How can an antibody cover exposed hydrophobic side chains while satisfying the charges between them? This site on a Bacteroidota co-chaperone DjlA N-terminal domain-containing protein poses that problem: its helices mix leucines and tyrosines with lysines, and its loops offer aspartates and backbone groups.

Target: MASNDSSKNFQLGLLYLSHILISADGVIHEAEEKALIKFKEDEKIPTPLFDEFQRDVKTKKLSAIYQRGIEMMNKCTAAEKKKAFTHLFKLCAVDGSIHVKEVKLLLYSSKMTDADLNEIMVEAAKSLPK

Starting antibody Fv: VH: QVQLVQSGAEVKKPGASVKVSCKASGYTFTSSYISWVRQAPGQGLEWMGVIKAGYTPTYAQKLQGRVTMTTDTSTSTAYMELRSLRSDDTAVYYCARVTRDGDEVWGQGTTVTVSS VL: DIQMTQSPSSLSASVGDRVTITCRASEDILFFLSWYQQKPGKAPKLLIYAADELQTGVPSRFSGSGSGTDFTLTISSLQPEDFATYYCQQRFGTRTFGQGTKLEIK

Predicted structure:
């Protein structure tokens, strides 16, 4: 039986970093929040964990949210980091374009978590449109 | 070319409201945020808030409760309304196009003078 | 709100000088910082975004650096048209401007 702590680190890390990516321009939008809910469903994130994330983003500074996301990612395996950053890269493309700020945030975050961005971009390319 | 053209100067009394318009052209209006920034005479820049068509605006905490930002997509126009005006609201009010890469095009500014 | 403190508030310099202006954020803003130039009676002009990215049409003598809480704008060789007021702005969650740095001719 797999440990919930391992899955929990990945799920929380992904949620916190996704929030930073979405809110980096200073506004959180209903359409982008719907993307997070779809993401919760796709990754089968437990409702209690998702509720914890939602409380944190309402009550904590954005810098604290980022730091927690990085802390959780640093507890993940290399495979979990690759999966998480692949999802973050796909989230950047949700509006049909990828911008300098989004690329820069992914690079900055991959450096902070010692993630292999080259592997991530190869993996993400497999699920991009032709 | 991208252009933001603002409404003309306004003179108001304390307690009144002002609504400044910002008409956009040269790009898809709904694709970008519009930021509102003001500058009192001889003072620095003060961010007021941002709005994107179809989204709830975000306001500076200091102005929360006195400011309303709206858009009209049929005319590609953003609006900023400031209520309960005080003499320290005297400023030049700017709109600016905000892109995800940080590119900004600024309107010419609208002078609002609040005096009794 | 995240507070931005610029240093110095004003400085005098000569054409050809290397000028450095600093900006400190009250909390970690990663790289979400922009620099603006404003001349009297004009709207601000964006120079640098994302801490170190040069805006199109801005001369290469302008550069930005830093991340986290400490940021620097550098003008490598001051030109007559560079005498203006400079503002940093954080763009991490909300937006706040520094108080400005007035750059005057010596």
């Amino acid at each position: 039986m797999a440990s919930n702590d391992s899955s929990k680190n990945f799920q929380l890390g992904l949620l916190y970093l996704s929030h930073i990516l979405i809110s980096a321009d200073g506004v959180i939008h209903e359409a982008e929040e719907k993307a997070l809910i779809k993401f919760k469903e796709d990754e089968k994130i437990p409702t209690p964990l998702f509720d914890e994330f939602q409380r944190d983003v309402k009550t904590k500074k954005l810098s604290a949210i980022y730091q927690r996301g990085i802390e959780m990612m640093n507890k993940c395996t290399a495979a979990e980091k690759k999966k998480a950053f692949t999802h973050l890269f796909k989230l950047c493309a949700v509006d049909g374009s990828i911008h300098v700020k989004e690329v820069k945030l992914l690079l900055y975050s991959s450096k902070m978590t010692d993630a292999d961005l080259n592997e991530i971009m190869v993996e993400a390319a497999k699920s991009l449109p032709k | 070319q991208v252009q933001l053209v603002q409404s003309g100067a306004e003179v108001k009394k304390p307690g009144a409201s002002v609504k400044v318009s910002c008409k956009a052209s040269g790009y898809t209006f709904t694709s970008s945020y519009i930021s509102w920034v003001r500058q009192a005479p001889g003072q620095g820049l003060e961010w007021m808030g941002v709005i994107k068509a179809g989204y709830t605006p975000t306001y500076a905490q200091k102005l929360q409760g006195r400011v309303t930002m709206t858009t009209d997509t049929s005319t590609s126009t953003a609006y900023m309304e400031l209520r309960s005006l005080r003499s320290d609201d005297t400023a030049v009010y700017y709109c600016a196009r905000v892109t995800r890469d940080g590119d900004e095009v600024w309107g010419q500014g609208t002078t609002v003078t609040v005096s009794s | 709100d995240i507070q931005m403190t610029q240093s110095p508030s004003s400085l005098s310099a000569s054409v050809g000088d290397r000028v450095t202006i600093t900006c400190r954020a009250s909390e970690d803003i990663l790289f979400f910082l922009s620099w603006y130039q404003q001349k009297p009676g004009k709207a601000p002009k964006l120079l640098i975004y994302a801490a170190d990215e040069l805006q199109t049409g801005v001369p290469s003598r302008f550069s930005g650096s830093g991340s986290g809480t400490d940021f620097t704008l550098t003008i490598s060789s001051l030109q007559p048209e560079d005498f203006a007021t400079y503002y940093c702005q954080q763009r991490f969650g909300t937006r706040t401007f520094g108080q400005g740095t007035k750059l005057e001719i010596k």

Binder residues carry HC for the heavy chain or LC for the light chain, and all others belong to the target. Numbering is sequential along each chain. Every structure and every effect on binding here is computed rather than measured. Each step makes one change to the best design so far.

## Step 1: LC L30Y

Problem: Should LC L30Y go into the affinity-maturation round?

Solution: No; it is predicted to undermine binding severely. In CDR-L1, the leucine lies against target Y66 and Y108. Tyrosine keeps both and adds L105, but LC E27 loses its hydrogen bond to S63, and LC A50 its packing against K104. The larger ring may unsettle its neighbours, and leucine stays.

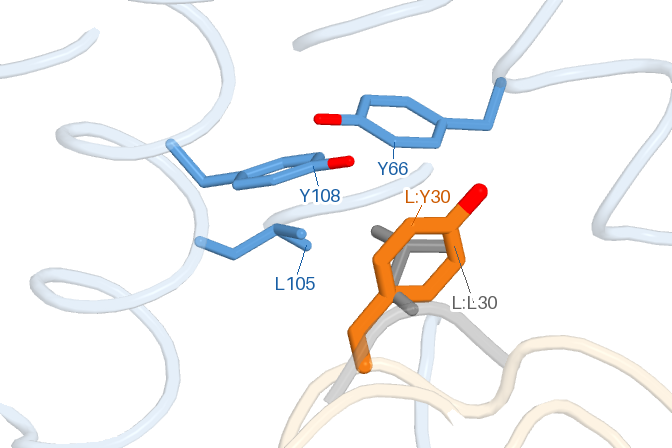
LC L30Y, with the old side chain gray, the new one orange, and target Y66, L105 and Y108 blue. Only one of the repeated predictions is pictured each time, with dashes for its possible hydrogen bonds; the discussion ignores those that don't recur across predictions.

## Step 2: LC F31K

Problem: What is the expected effect of LC F31K on binding?

Solution: It is expected to diminish binding greatly. This CDR-L1 phenylalanine covers K104, L105 and Y108 on a target helix. With lysine, the modelled placement is too uncertain to describe contacts. A charge is probably a poor substitute for a ring on this patch, and the change is dropped.

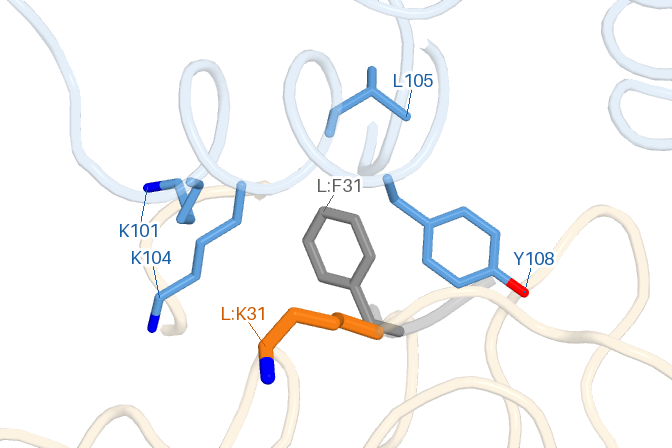
LC F31K with target K101, K104, L105 and Y108.

## Step 3: LC F32Y

Problem: Does the antibody bind the target better with LC F32Y?

Solution: Yes, better, according to the prediction. Either ring at this CDR-L1 position rests on target A24, and elsewhere HC Y55 gains contact with E30. The hydroxyl may suit the polar surroundings, though no new hydrogen bond explains the gain. LC F32Y is carried forward.

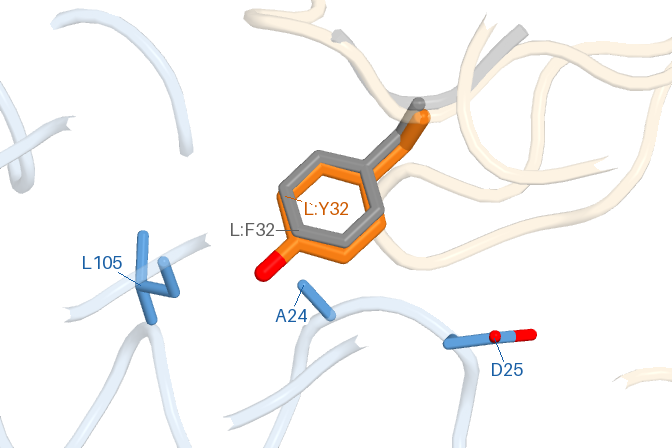
LC F32Y with target A24, D25 and L105.

## Step 4: HC Y33N

Problem: What's the verdict on HC Y33N?

Solution: Favourable: predicted binding improves. The CDR-H1 tyrosine lies against target V27 and H29, whereas asparagine only grazes D25 and V27. LC G93 gains a backbone hydrogen bond with A24, while the hydrogen bonds from HC R100 to H99 and LC R91 to D25 disappear, as does the HC Y55 contact with E30. A smaller side chain may let this target loop settle differently. HC Y33N joins the best design so far.

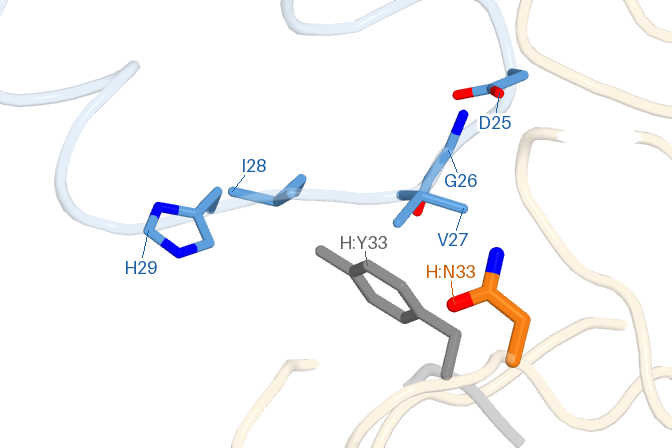
HC Y33N with target D25, G26, V27, I28 and H29.

## Step 5: LC R95W

Problem: Does LC R95W belong in the affinity-maturation round?

Solution: It is optional; modelled binding seems unaffected. The CDR-L3 arginine donates a hydrogen bond to the backbone of target D25, while tryptophan finds no lasting partner. The LC G93 bond to A24 and a salt bridge from HC R100 to target E32 also go. The contacts do not explain why these losses cost so little. Arginine stays.

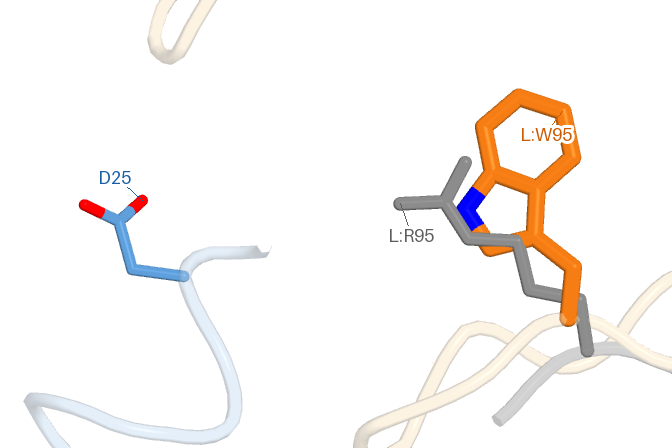
LC R95W with target D25.

## Step 6: HC K52R

Problem: Briefly, what should we expect of HC K52R?

Solution: It is expected to have essentially no effect. The CDR-H2 lysine skims target V27, and arginine makes fuller contact. HC Y55 also reaches V27, and HC T58 hydrogen bonds to the backbone of G26. With the charge preserved, these additions apparently matter little, so lysine remains.

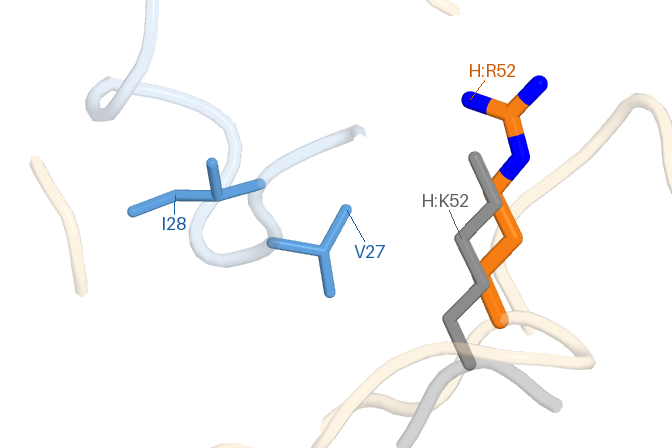
HC K52R with target V27 and I28.

## Step 7: LC L30F

Problem: Is the target bound better with LC L30F?

Solution: No, far worse, the prediction says. Phenylalanine keeps target Y66 but trades Y108 for L105, and LC F92 loses S63. New polar contacts from HC R100 and HC D101 do not compensate. Since tyrosine also fares badly here, the likely trouble is the bulk or shape of the ring. Leucine is retained.

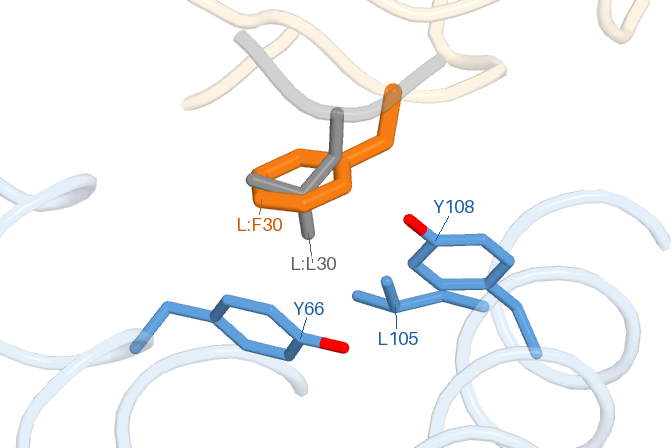
LC L30F with target Y66, L105 and Y108.

## Step 8: LC F31L

Problem: How should we judge LC F31L?

Solution: Unfavourable, with weaker predicted binding. Leucine still meets target K104 and Y108 but misses L105. Elsewhere, HC D101 gains a hydrogen bond to the V100 backbone and LC Y32 touches K101. Hydrophobicity alone seems insufficient without the reach of phenylalanine, which stays.

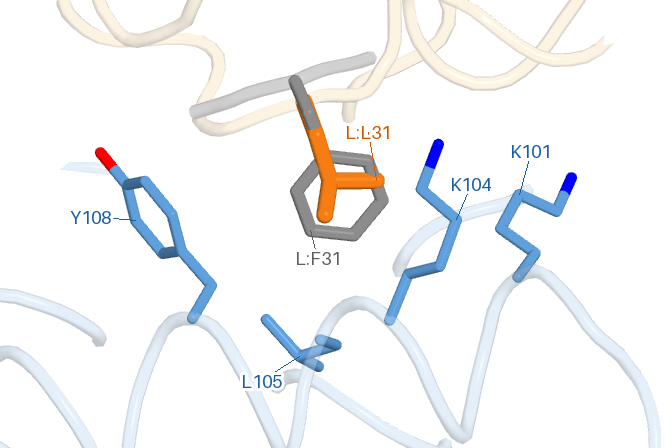
LC F31L with target K101, K104, L105 and Y108.

## Step 9: HC G102D

Problem: Should affinity maturation take up HC G102D?

Solution: Yes; it is predicted to boost binding. The CDR-H3 glycine has no consistent contact, whereas aspartate lies against target K101 and forms a salt bridge with it. LC F31 also reaches K101, although LC R95 loses its bond to the D25 backbone. Pairing the lysine's charge plausibly accounts for the gain, and HC G102D is carried forward.

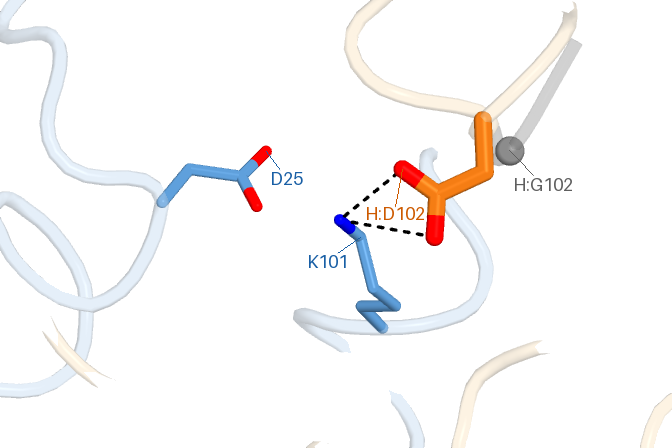
HC G102D with target D25 and K101.

## Step 10: LC F31Y

Problem: What effect on binding do you expect from LC F31Y?

Solution: It is expected to diminish binding. Phenylalanine now touches target K101, K104, L105 and Y108, but tyrosine holds only K104 and Y108. Added contacts from LC E53 to K104 and LC R95 to D25 do not make up for this. The hydroxyl may shift the ring off L105, which leucine also misses. The change is set aside.

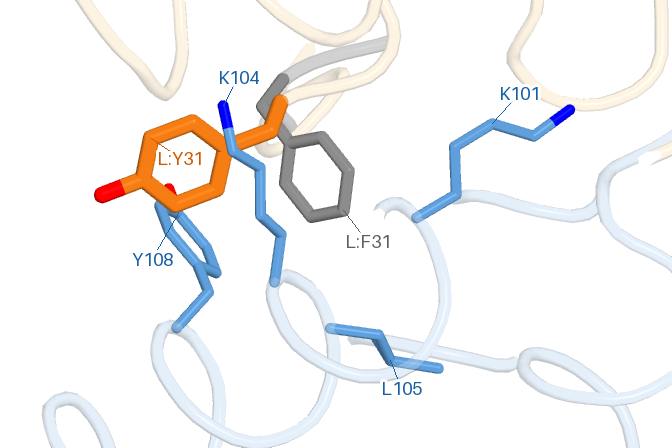
LC F31Y with target K101, K104, L105 and Y108.

## Step 11: LC G93S

Problem: Does the antibody bind better with LC G93S?

Solution: No, predicted binding is about the same. The CDR-L3 glycine shares a backbone hydrogen bond with target A24. Serine instead leans on L62, and LC R95 regains its bond to the D25 backbone. Gains and losses may roughly cancel, and glycine stays.

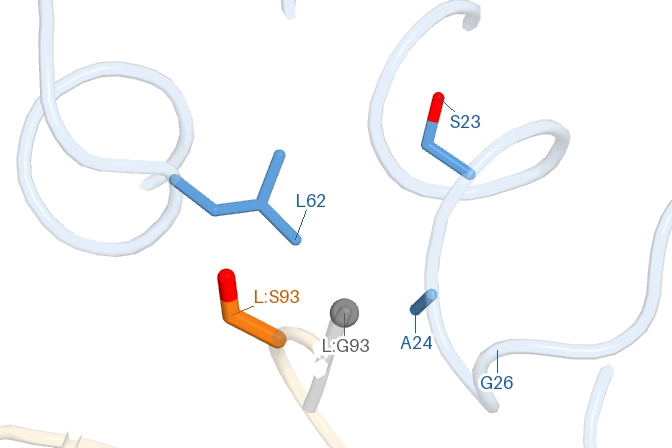
LC G93S with target S23, A24, G26 and L62.

## Step 12: HC Y55T

Problem: What's the verdict on HC Y55T?

Solution: Neutral. Computed binding is largely unchanged. The CDR-H2 tyrosine rests against target I28 and H29, while the shorter threonine only brushes V27 and I28. HC K52 picks up H29, perhaps covering for the missing ring. The best design so far keeps tyrosine.

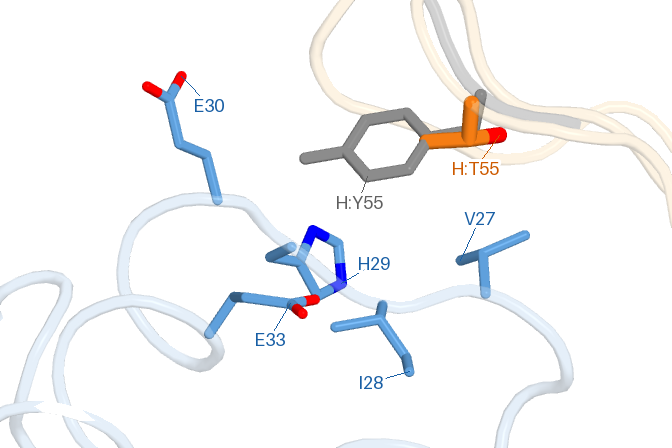
HC Y55T with target V27, I28, H29, E30 and E33.

## Step 13: LC Y32K

Problem: Would you put LC Y32K into the affinity-maturation round?

Solution: No; it seems to undermine modelled binding badly. Lysine scarcely reaches target A24, where the ring sits. LC G93 also loses its backbone bond with A24, and LC F31 loses K101. The ring probably supports these neighbouring contacts in a way that a flexible, charged chain cannot. Tyrosine remains.

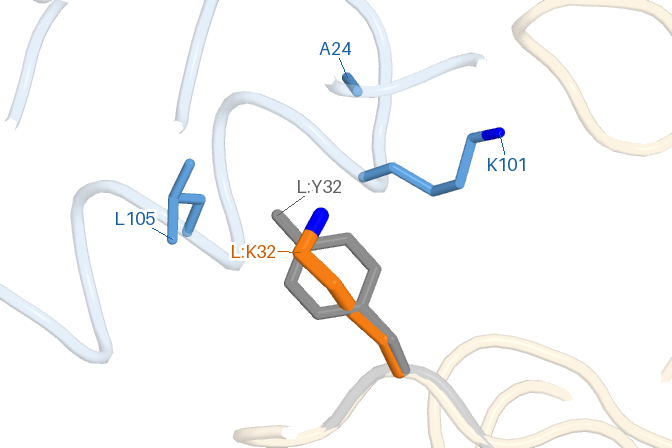
LC Y32K with target A24, K101 and L105.

## Step 14: HC V50I

Problem: What is HC V50I expected to do?

Solution: It is expected to leave binding much as it is. Valine and isoleucine both make only glancing contact with target G26 and V27 from CDR-H2. The extra carbon apparently finds little to bury, and valine is kept.

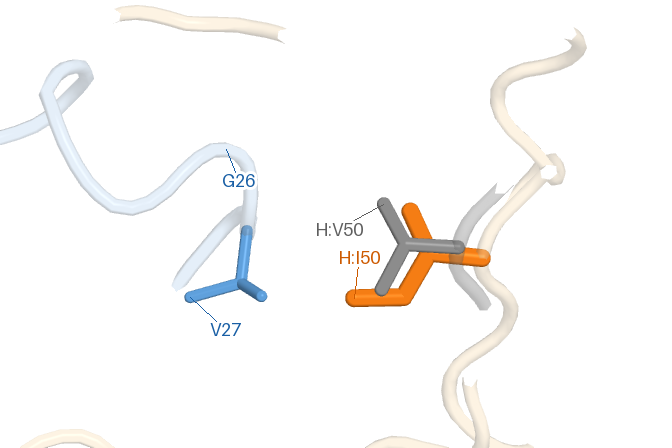
HC V50I with target G26 and V27.

## Step 15: LC Y32E

Problem: Does LC Y32E make the antibody bind better?

Solution: No, it is predicted to bind far worse. Glutamate forms a salt bridge with target K101, but the ring's contact with A24 and the LC G93 backbone bond both vanish. New contacts from HC N33 to D25, HC K52 to H29 and LC E53 to K104 do not rescue it. Both charges fare badly here, which suggests that the ring is what matters. The change is not kept.

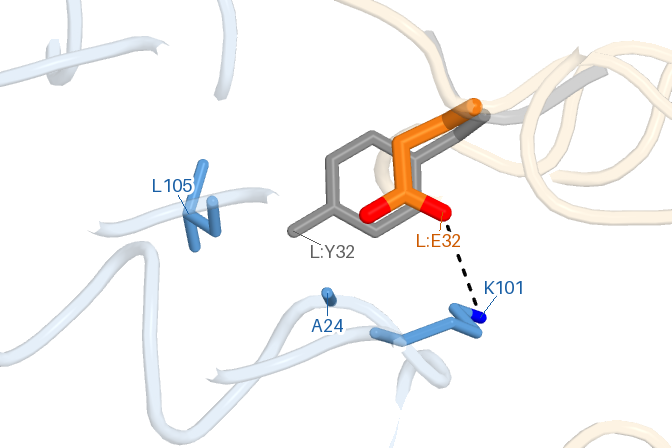
LC Y32E with target A24, K101 and L105.

## What this target wants

The best design overall combines LC F32Y, HC Y33N and HC G102D. It is predicted to bind far better than the start, and its interface is modelled with confidence.

Final design: VH: QVQLVQSGAEVKKPGASVKVSCKASGYTFTSSNISWVRQAPGQGLEWMGVIKAGYTPTYAQKLQGRVTMTTDTSTSTAYMELRSLRSDDTAVYYCARVTRDDDEVWGQGTTVTVSS VL: DIQMTQSPSSLSASVGDRVTITCRASEDILFYLSWYQQKPGKAPKLLIYAADELQTGVPSRFSGSGSGTDFTLTISSLQPEDFATYYCQQRFGTRTFGQGTKLEIK

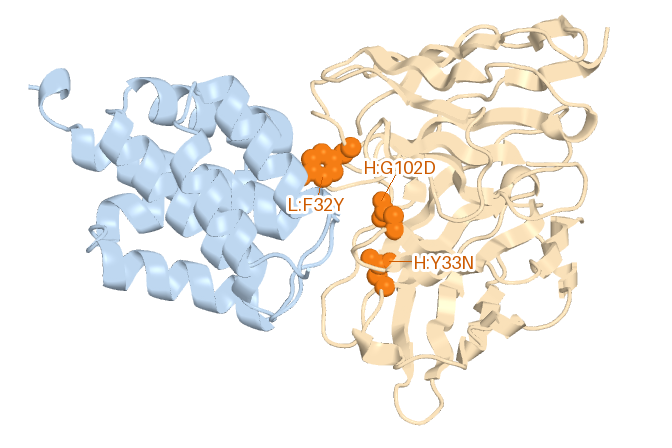
The whole final complex, with the target pale blue, the binder pale orange and the side chains that differ from the start as orange spheres.

The predictions favor a closely fitted hydrophobic centre in CDR-L1: LC L30 against target Y66 and Y108, the plain ring of LC F31 across K101, K104, L105 and Y108, and an aromatic, preferably tyrosine, at LC position 32 over A24. LC F92, which no step varies, extends this surface to I20, L62 and S63.

Around that centre, they favor complementary charges, notably HC D102 for target K101. LC D52 and LC E53 pair with K104, LC E27 with K61, and HC R100 with D95 and E102, though these pairs are not tested directly. Beside target V27, the smaller HC N33 is preferred to tyrosine, while HC positions 50, 52 and 55 tolerate the changes tried, as do LC positions 93 and 95 in CDR-L3.

The predictions argue against an aromatic at LC position 30, against lysine, leucine or tyrosine at LC position 31, and against either charge at LC position 32, even one that gains a salt bridge.